Designing a nanobody for an acidic site on an integron gene cassette protein

How does a binder cover a surface where negative charges sit among greasy side chains? Burying a hydrophobic group is usually favorable, but burying a carboxylate strips away its water, a cost that new polar partners must repay. This site on a bacterial integron gene cassette protein poses both tasks at once, and the binder is a 114-residue nanobody. Every structure and outcome here is computed, with no experimental measurement behind it.

Target sequence: MGWLWNETHHLFDVDDGSFPEICICGLSADQVSSAYSFIRKIADFVVGGPRFFNCETNCEMGLDEVENAARLVCEKKANPFHFMTRSLRYADGRVNELGVFILDNAVALDYEKGPIWGEREIETLLHIILHIKSTSPQAFLRFEETVRDCDRQTIENAISRLATT

Starting nanobody: DVQLQESGGGLVQAGGSLRLSCAASGSVFNFFHVGWWRQAPGKEREFVARIRHFLKISLADSVKGRFTISIDSAENTLALQMNRLKPEDTAVYYCFAKRIAGYWGQGTQVTVSS

Predicted structure:
């Protein structure tokens, strides 16, 4: 276990019942739509047949019934929606499970803590965040208000360090 | 503006049962992550049970087999069925619900006498 584990594992490895969330904010419609497609591409599974509310048809629809449900959110034609993904593979690693919230200017990622998180899984998550964040010079990370400043800085520093390696 | 209202707390003898309920402004169905936490006097708030995205139920080890979390579709409320209660279960129980931001209820007192 290297530097990334030593600095970050306390944010991941013991389940305390919380749903930690990292929001990638400051994204354009194209960037949100692309992040959605990227997440769908790297995830082996989308769990539970997720649906979204289409404001134009006034009904709930499956994510696969349209070309890009996230674009509809950005166009104000659909409500923001959340879906669960499993087995995301990226940068020679894997994340077991990730919740994804699509907003008209942001993508938020949530996870459960627990022993499934090793150094490789943490690194993979941070590379996913970095990939999405790097699409926009305006992008920034937002954390829940209950997250300590030192924990926010730990994640920001880890991402910055990974970006220069 | 989101408000969460817990109900169903009270005094019960060890071995007894209680059912807690949590109502949200509009409906608990407006939230993707819901759960119950508790806090005993002088202790930190601790996780009891959660439902992630209406699908994945998790319970703390200390309550597995005794507590059941569910969403009551008839009343659009989050429920916690607590069976075989122990004095150690005495605490204020809080409802938690999250869509983007997370919200807490005011809490309901559960007291288990020996």
């Amino acid at each position: 276990m290297g530097w990334l584990w030593n600095e970050t594992h306390h944010l991941f490895d013991v389940d305390d019942g919380s749903f930690p969330e990292i929001c990638i904010c400051g994204l354009s419609a194209d960037q949100v739509s692309s992040a959605y497609s990227f997440i769908r591409k790297i995830a082996d599974f989308v769990v539970g047949g997720p649906r979204f509310f289409n404001c134009e048809t006034n009904c709930e629809m499956g994510l696969d019934e349209v070309e890009n449900a996230a674009r509809l959110v950005c166009e104000k034609k659909a409500n923001p929606f959340h879906f669960m993904t499993r087995s995301l593979r990226y940068a020679d690693g894997r994340v077991n499970e990730l919740g994804v919230f699509i907003l008209d200017n942001a993508v938020a990622l949530d996870y459960e803590k627990g022993p499934i998180w090793g150094e490789r899984e943490i690194e993979t998550l941070l590379h996913i965040i970095l990939h999405i964040k790097s699409t926009s010079p305006q992008a920034f990370l937002r954390f829940e208000e209950t997250v300590r400043d030192c924990d926010r800085q730990t994640i920001e520093n880890a991402i910055s360090r990974l970006a220069t390696t | 503006d989101v408000q969460l209202q817990e109900s169903g707390g009270g005094l019960v003898q060890a071995g007894g049962s209680l059912r807690l309920s949590c109502a949200a402004s509009g409906s608990v169905f407006n939230f993707f992550h819901v759960g119950w936490w508790r806090q005993a006097p002088g202790k930190e708030r601790e996780f009891v049970a959660r439902i992630r995205h209406f699908l994945k139920i998790s319970l703390a080890d200390s309550v597995k087999g005794r507590f059941t979390i569910s969403i009551d579709s008839a009343e659009n409320t989050l429920a916690l069925q607590m069976n075989r209660l122990k004095p150690e279960d005495t605490a204020v129980y809080y409802c938690f619900a999250k869509r983007i931001a997370g919200y807490w209820g005011q809490g309901t007192q559960v007291t288990v006498s020996s």

Numbering runs sequentially along each chain, not by an antibody scheme. In the starting model, the binder's CDR2 loop sends R50, R52 and K56 toward the target's acidic D15, E97, D110 and E112. In CDR3, binder K98 pairs with target E21 and E144. Binder F32, H33, H53, F96 and I100 cover a patch that includes target F19, H82, M84 and F101. Each candidate is made from, and compared with, the best design so far, called the reference.

Q: Would I100L make the binder better?

A: Probably, yes. Isoleucine at this CDR3 position lies against target F101 and L103. Leucine keeps only the F101 contact, while binder H33 gains a hydrogen bond to target D110. Moving the side chain's branch point may let the binder settle a little differently, favoring that bond. I100L is carried forward in the new reference.

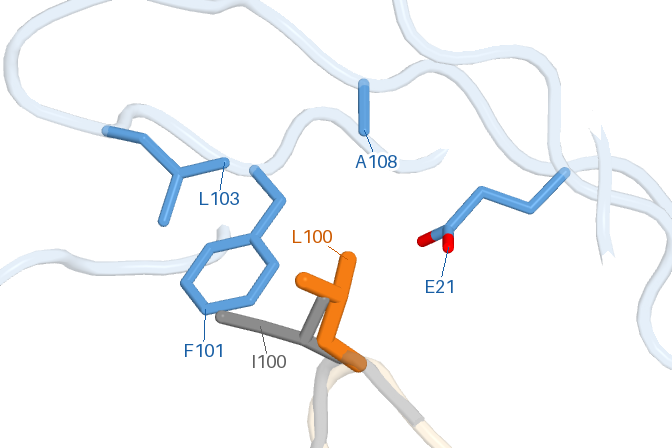
I100L is shown with the old side chain in gray, the new one in orange, and target E21, F101, L103 and A108 in blue. Throughout, dashed lines are the polar contacts of just the one model drawn; the text goes by what most predictions agree on, which may be fewer bonds.

Q: How does H33L fare against the reference?

A: It is predicted to fare far worse. The CDR1 histidine rests against target F19 and hydrogen bonds to target D110. Leucine still meets F19 but has no polar group for the aspartate, and binder R50 also loses its hydrogen bond to the backbone of target G17. Hydrophobic contact alone seems insufficient here.

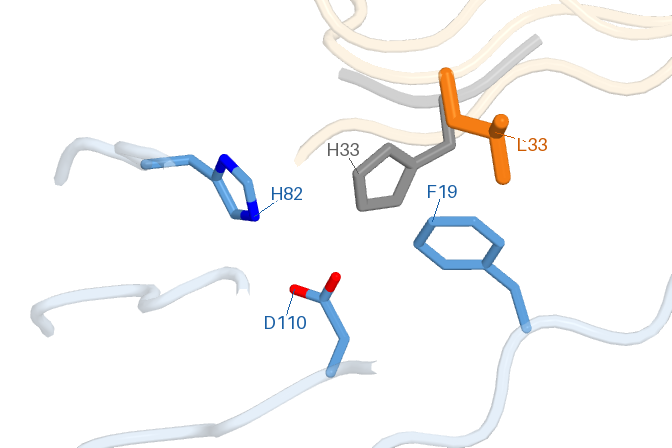
H33L is shown with target F19, H82 and D110.

Q: Should I expect R99F to boost binding?

A: No, expect a large decline. Both arginine and phenylalanine at this CDR3 position contact target F101, so the ring finds no new partner. Meanwhile, binder H33 loses its hydrogen bond to target D110, and binder F96 comes away from target F19. The cost may therefore be indirect.

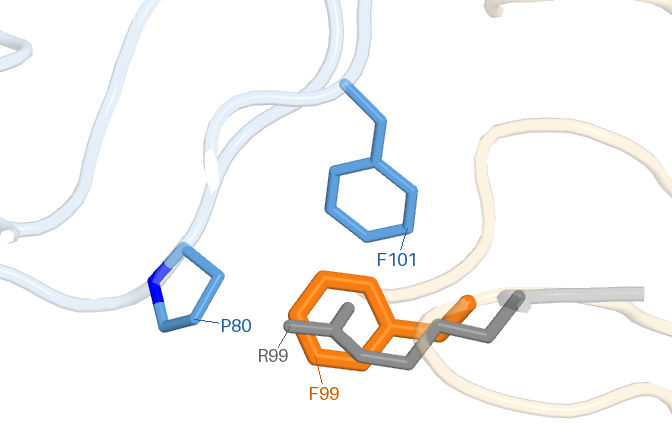
R99F is shown beside target P80 and F101.

Q: Is predicted binding worse or better with V34A?

A: Much worse. This CDR1 residue only grazes target F19, whether it is valine or alanine, so the contacts do not explain the result. One possibility is that valine's bulk supports the loop carrying binder F32 and H33.

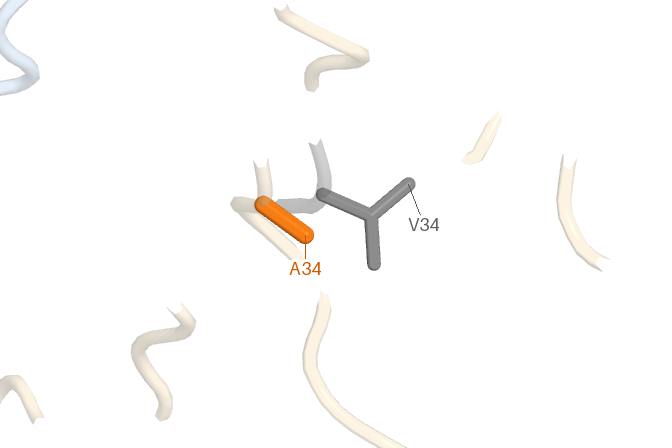
V34A is shown with no target residue close enough to be drawn.

Q: Would R52N+L100A tighten or loosen the grip on the target?

A: Loosen it greatly, by the prediction. In the reference, binder R52 forms salt bridges with target E97, D110 and E112, bonds to the D110 backbone, and lies against F19, M84 and Y111. Binder L100 meets target F101. The candidate cannot be placed reliably on the target, so its contacts are unknown. Lost charge and reach are plausible causes, but the two substitutions cannot be separated here.

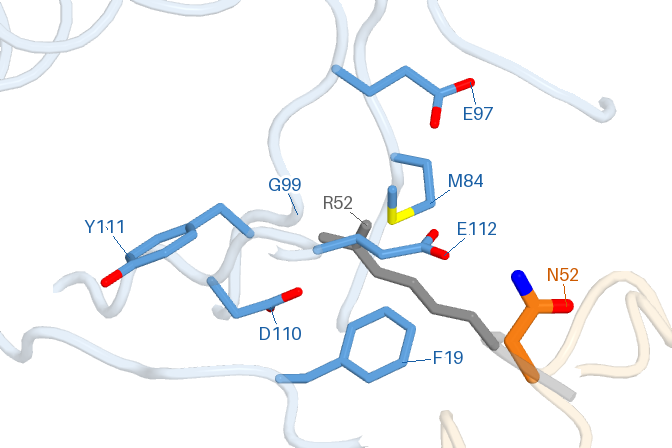
R52N is shown among target residues including F19, M84, E97, D110 and E112.

Q: Would you expect K98N to help this binder engage the target?

A: No, it is expected to hinder engagement severely. The CDR3 lysine touches target F19 and forms salt bridges with target E21 and E144, whereas the shorter, neutral asparagine finds no lasting partner. The whole binder shifts, separating its F32 from target H82, its W37 from target G17 and its R50 from target D15. The lysine appears to help fix the binder's orientation.

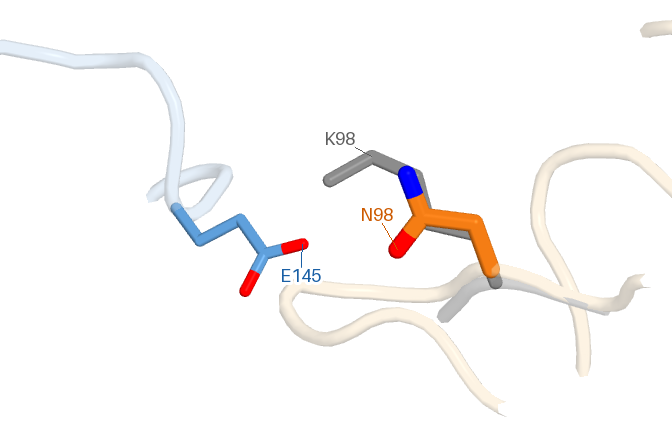
K98N is shown near target E145, with the old binder laid onto the new pose.

Q: Would H33Y+K56Y make for a better binder?

A: Probably not; it looks far worse in the model. Tyrosine at 33 keeps target F19 and the hydrogen bond to D110, and adds contact with H82. Tyrosine at 56 trades salt bridges to target E97 and E112 for contact with V47 and M84. Binder R52 also loses its hold on target Y111 and the D110 backbone. The new packing may not repay the lost polar interactions, though neither substitution can be blamed alone.

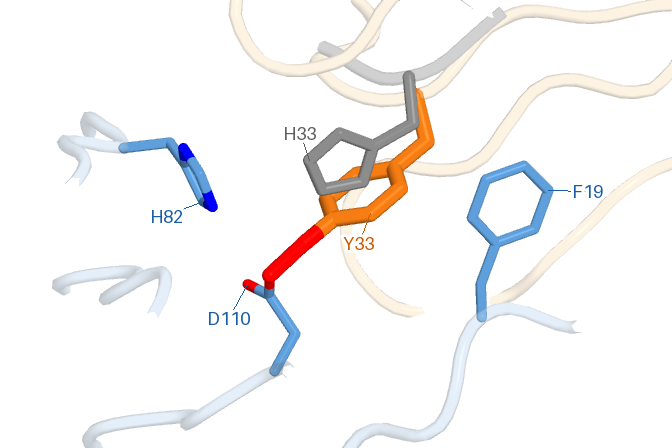
H33Y is shown with target F19, H82 and D110.

Q: Briefly, how does S58H compare with the reference?

A: Its predicted showing is much poorer. The CDR2 serine just brushes target E112, and histidine makes only glancing contact with target D15 and E112. Elsewhere, binder F96 loses target F19. A ring may be awkward to accommodate here, but the local contacts offer little explanation.

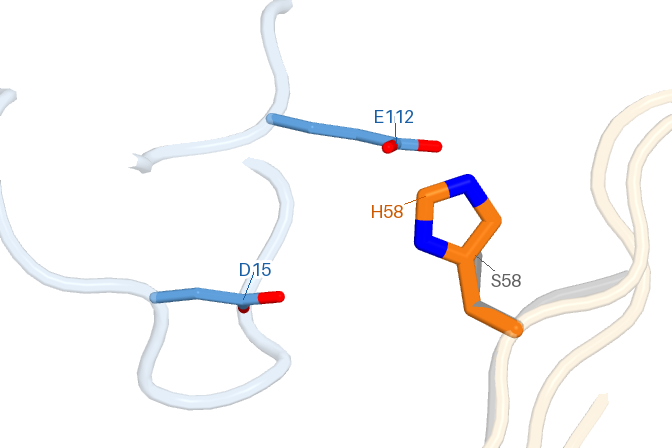
S58H is shown near target D15 and E112.

Q: Is R52H+L55F likely to boost binding?

A: No, a steep decline is predicted. Both substitutions sit in CDR2. Of arginine's network, histidine retains only the contact with target F19, and phenylalanine gives up leucine's contact with target V47 without finding another. The binder moves, and its H33 and R50 lose their hydrogen bonds to target D110 and G17, while its K56 no longer lies against target E112. Either substitution could contribute.

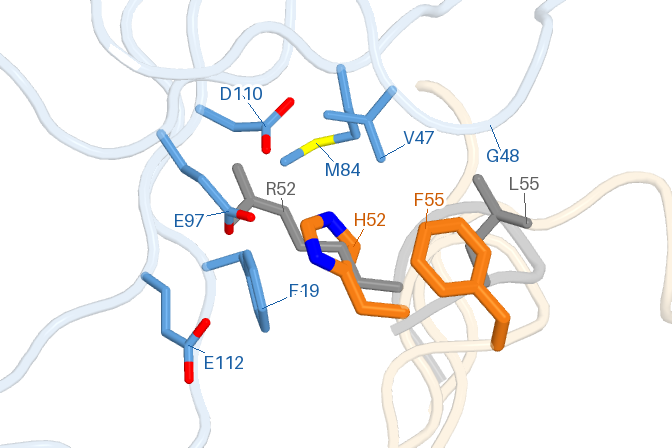
R52H+L55F is shown with target residues including F19, V47, M84, E97, D110 and E112.

Q: With H33T, is binding expected to be worse or better?

A: Far worse. Threonine keeps the contact with target F19 but loses D110, perhaps because its hydroxyl sits too close to the backbone to reach. Binder R50 loses its salt bridge to target D15, and binder R52 loses both its bridge to target E97 and its bond to the D110 backbone. Simply being polar does not seem to be enough at position 33.

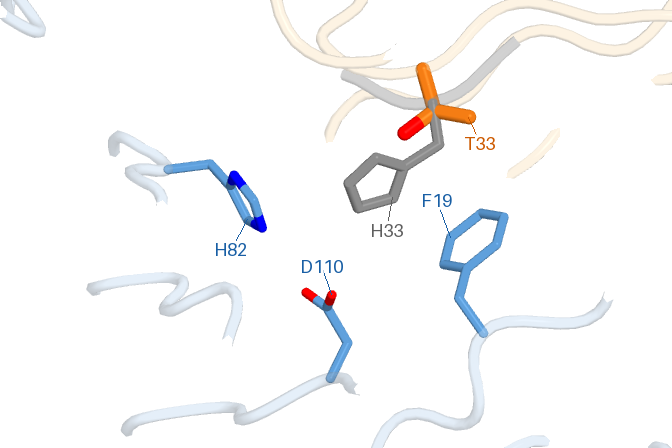
H33T is shown with target F19, H82 and D110.

Q: Would F32L tighten or loosen the modelled grip?

A: Loosen it, and by a lot. The CDR1 phenylalanine sits against the rings of target H82 and F101. With leucine, the prediction settles on no trustworthy arrangement of the complex. Both residues are hydrophobic, which suggests that the size or flat face of the aromatic ring matters.

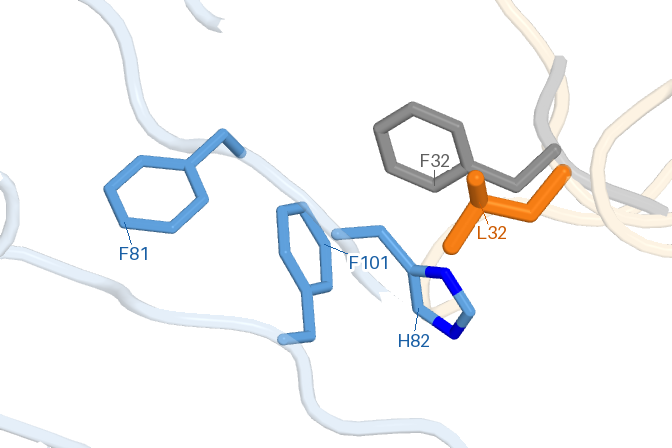
F32L is shown with target F81, H82 and F101, the variant laid onto the earlier design's pose.

Q: Would you expect R50K+R52Y to help engagement?

A: No, the prediction is that it hinders it. Lysine at 50 preserves the salt bridges to target D15 and E112 but drops the hydrogen bond to the G17 backbone. Tyrosine at 52 still contacts target F19, M84 and E112 and hydrogen bonds to D110, yet forms no salt bridges. Binder L55 gains contact with target M84. The interactions that survive may be why this loss is clear without being drastic.

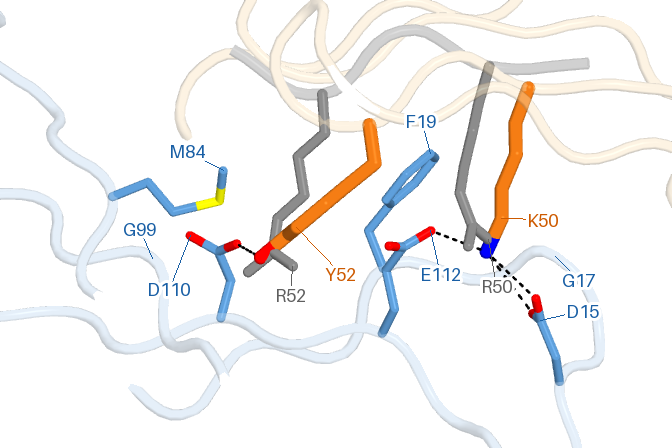
R50K+R52Y is shown with target residues including D15, G17, F19, M84, D110 and E112.

Q: Would V28I+S58T make the binder better?

A: Probably, yes. Position 28 in CDR1 has no persistent contact with the target before or after, and position 58 in CDR2 still only skims target E112. The contacts do not explain the predicted gain. Each substitution adds one carbon, which might steady a loop, but neither is tested alone. Both join I100L in the new reference.

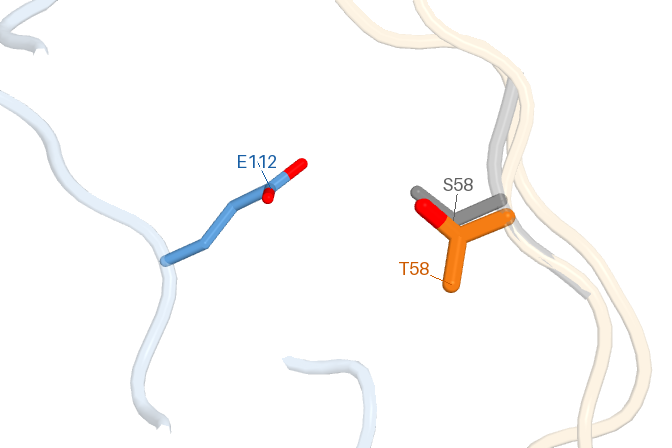
S58T is shown near target E112.

Q: How, in short, does H33V fare against the reference?

A: It is computed to fare far worse. Valine contacts target F19 but, like leucine and threonine, makes no hydrogen bond to D110. Binder F32 now touches that aspartate, though its ring cannot replace the bond. Binder R50 loses its bond to the target G17 backbone, while binder R52 and F96 part from target Y111 and F19, respectively. Histidine may help organize its neighbors.

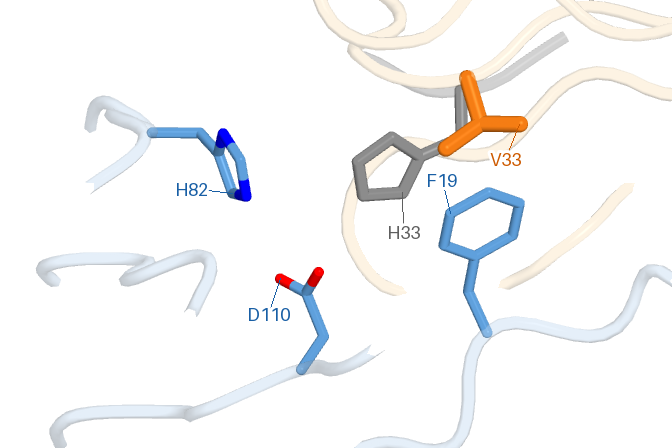
H33V is shown with target F19, H82 and D110.

Q: Should I expect R52H on its own to boost binding?

A: No, expect a sharp drop. Histidine keeps contact with target F19, M84 and E112 and hydrogen bonds to D110 and E112, but arginine's salt bridges to E97 and D110 disappear. Binder H53 gains target F83, while binder F96 and K98 leave target F19 and binder H33 loses its packing against D110. Hydrogen bonds from a shorter, mostly neutral ring seem a poor replacement for a positive charge among these acids.

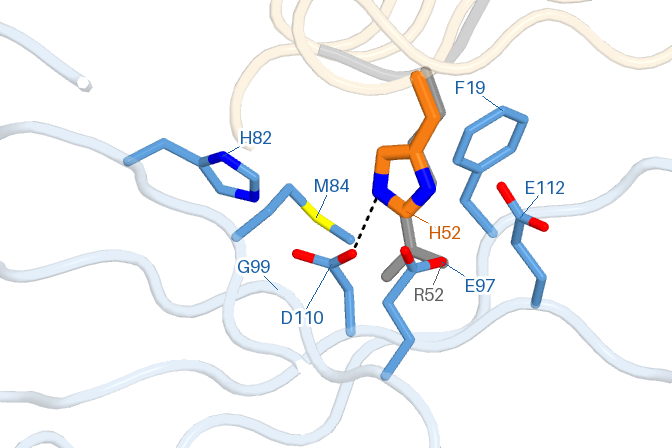
R52H is shown among target residues including F19, M84, E97, D110 and E112.

Q: Is predicted binding worse or better with R99F, now that the reference carries V28I+S58T?

A: Worse, though by less than before. Phenylalanine again takes over arginine's contact with target F101. This time, packing is lost between binder H33 and target D110, and between binder K98 and target E21. In both backgrounds, the ring appears to disturb other contacts without adding a partner.

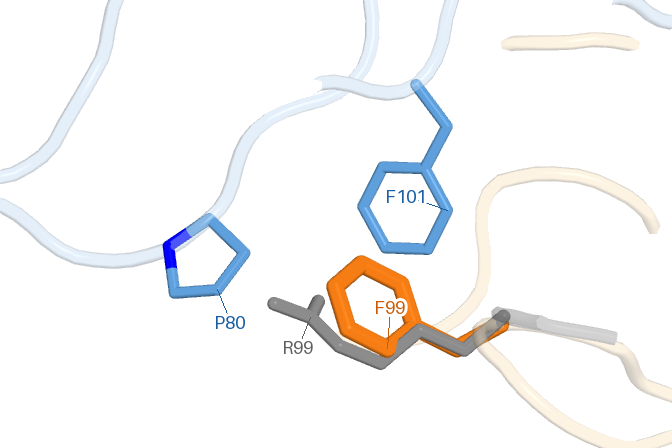
R99F is shown beside target P80 and F101.

The best design overall is V28I+S58T+I100L. It is predicted to be far better than the starting nanobody, and its interface is modelled with confidence.

Final sequence: DVQLQESGGGLVQAGGSLRLSCAASGSIFNFFHVGWWRQAPGKEREFVARIRHFLKITLADSVKGRFTISIDSAENTLALQMNRLKPEDTAVYYCFAKRLAGYWGQGTQVTVSS

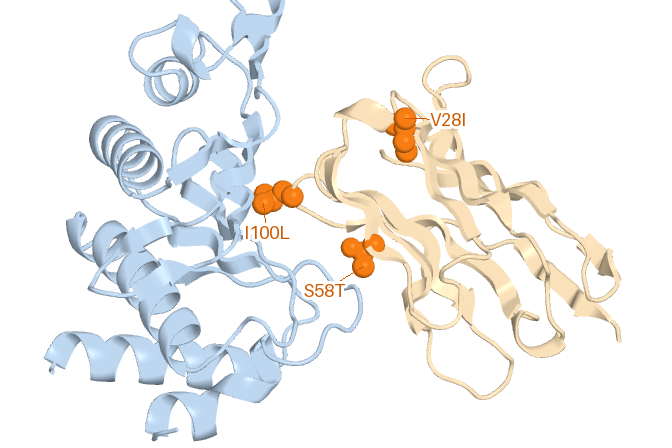
The whole final complex is shown with the target in pale blue, the binder in pale orange, and the side chains changed by V28I+S58T+I100L as orange spheres.

So what does this target want from a binder? The predictions favor long, positively charged side chains facing its acids: binder R50 at target D15 and E112, R52 at E97 and D110, K56 at E97 and E112, and K98 at E21 and E144. The case is clearest for R52 and K98, each of which is replaced on its own. The predictions also favor histidine at binder position 33, where one ring both covers target F19 and bonds to D110, and phenylalanine at 32, against target H82 and F101.

Around that core, they prefer arginine to phenylalanine at binder position 99 and leucine to isoleucine at 100, both beside target F101. Binder W37 and F47 at target G17, H53 at H82 and M84, L55 at V47, and F96 at F19 complete the modelled interface, although none is tested individually.

The predictions argue against neutralizing the charged anchors, putting aliphatic or short side chains at 33, shrinking V34, or adding a ring at 58 or 99. What they favor is conservative change around an intact set of charged and aromatic contacts.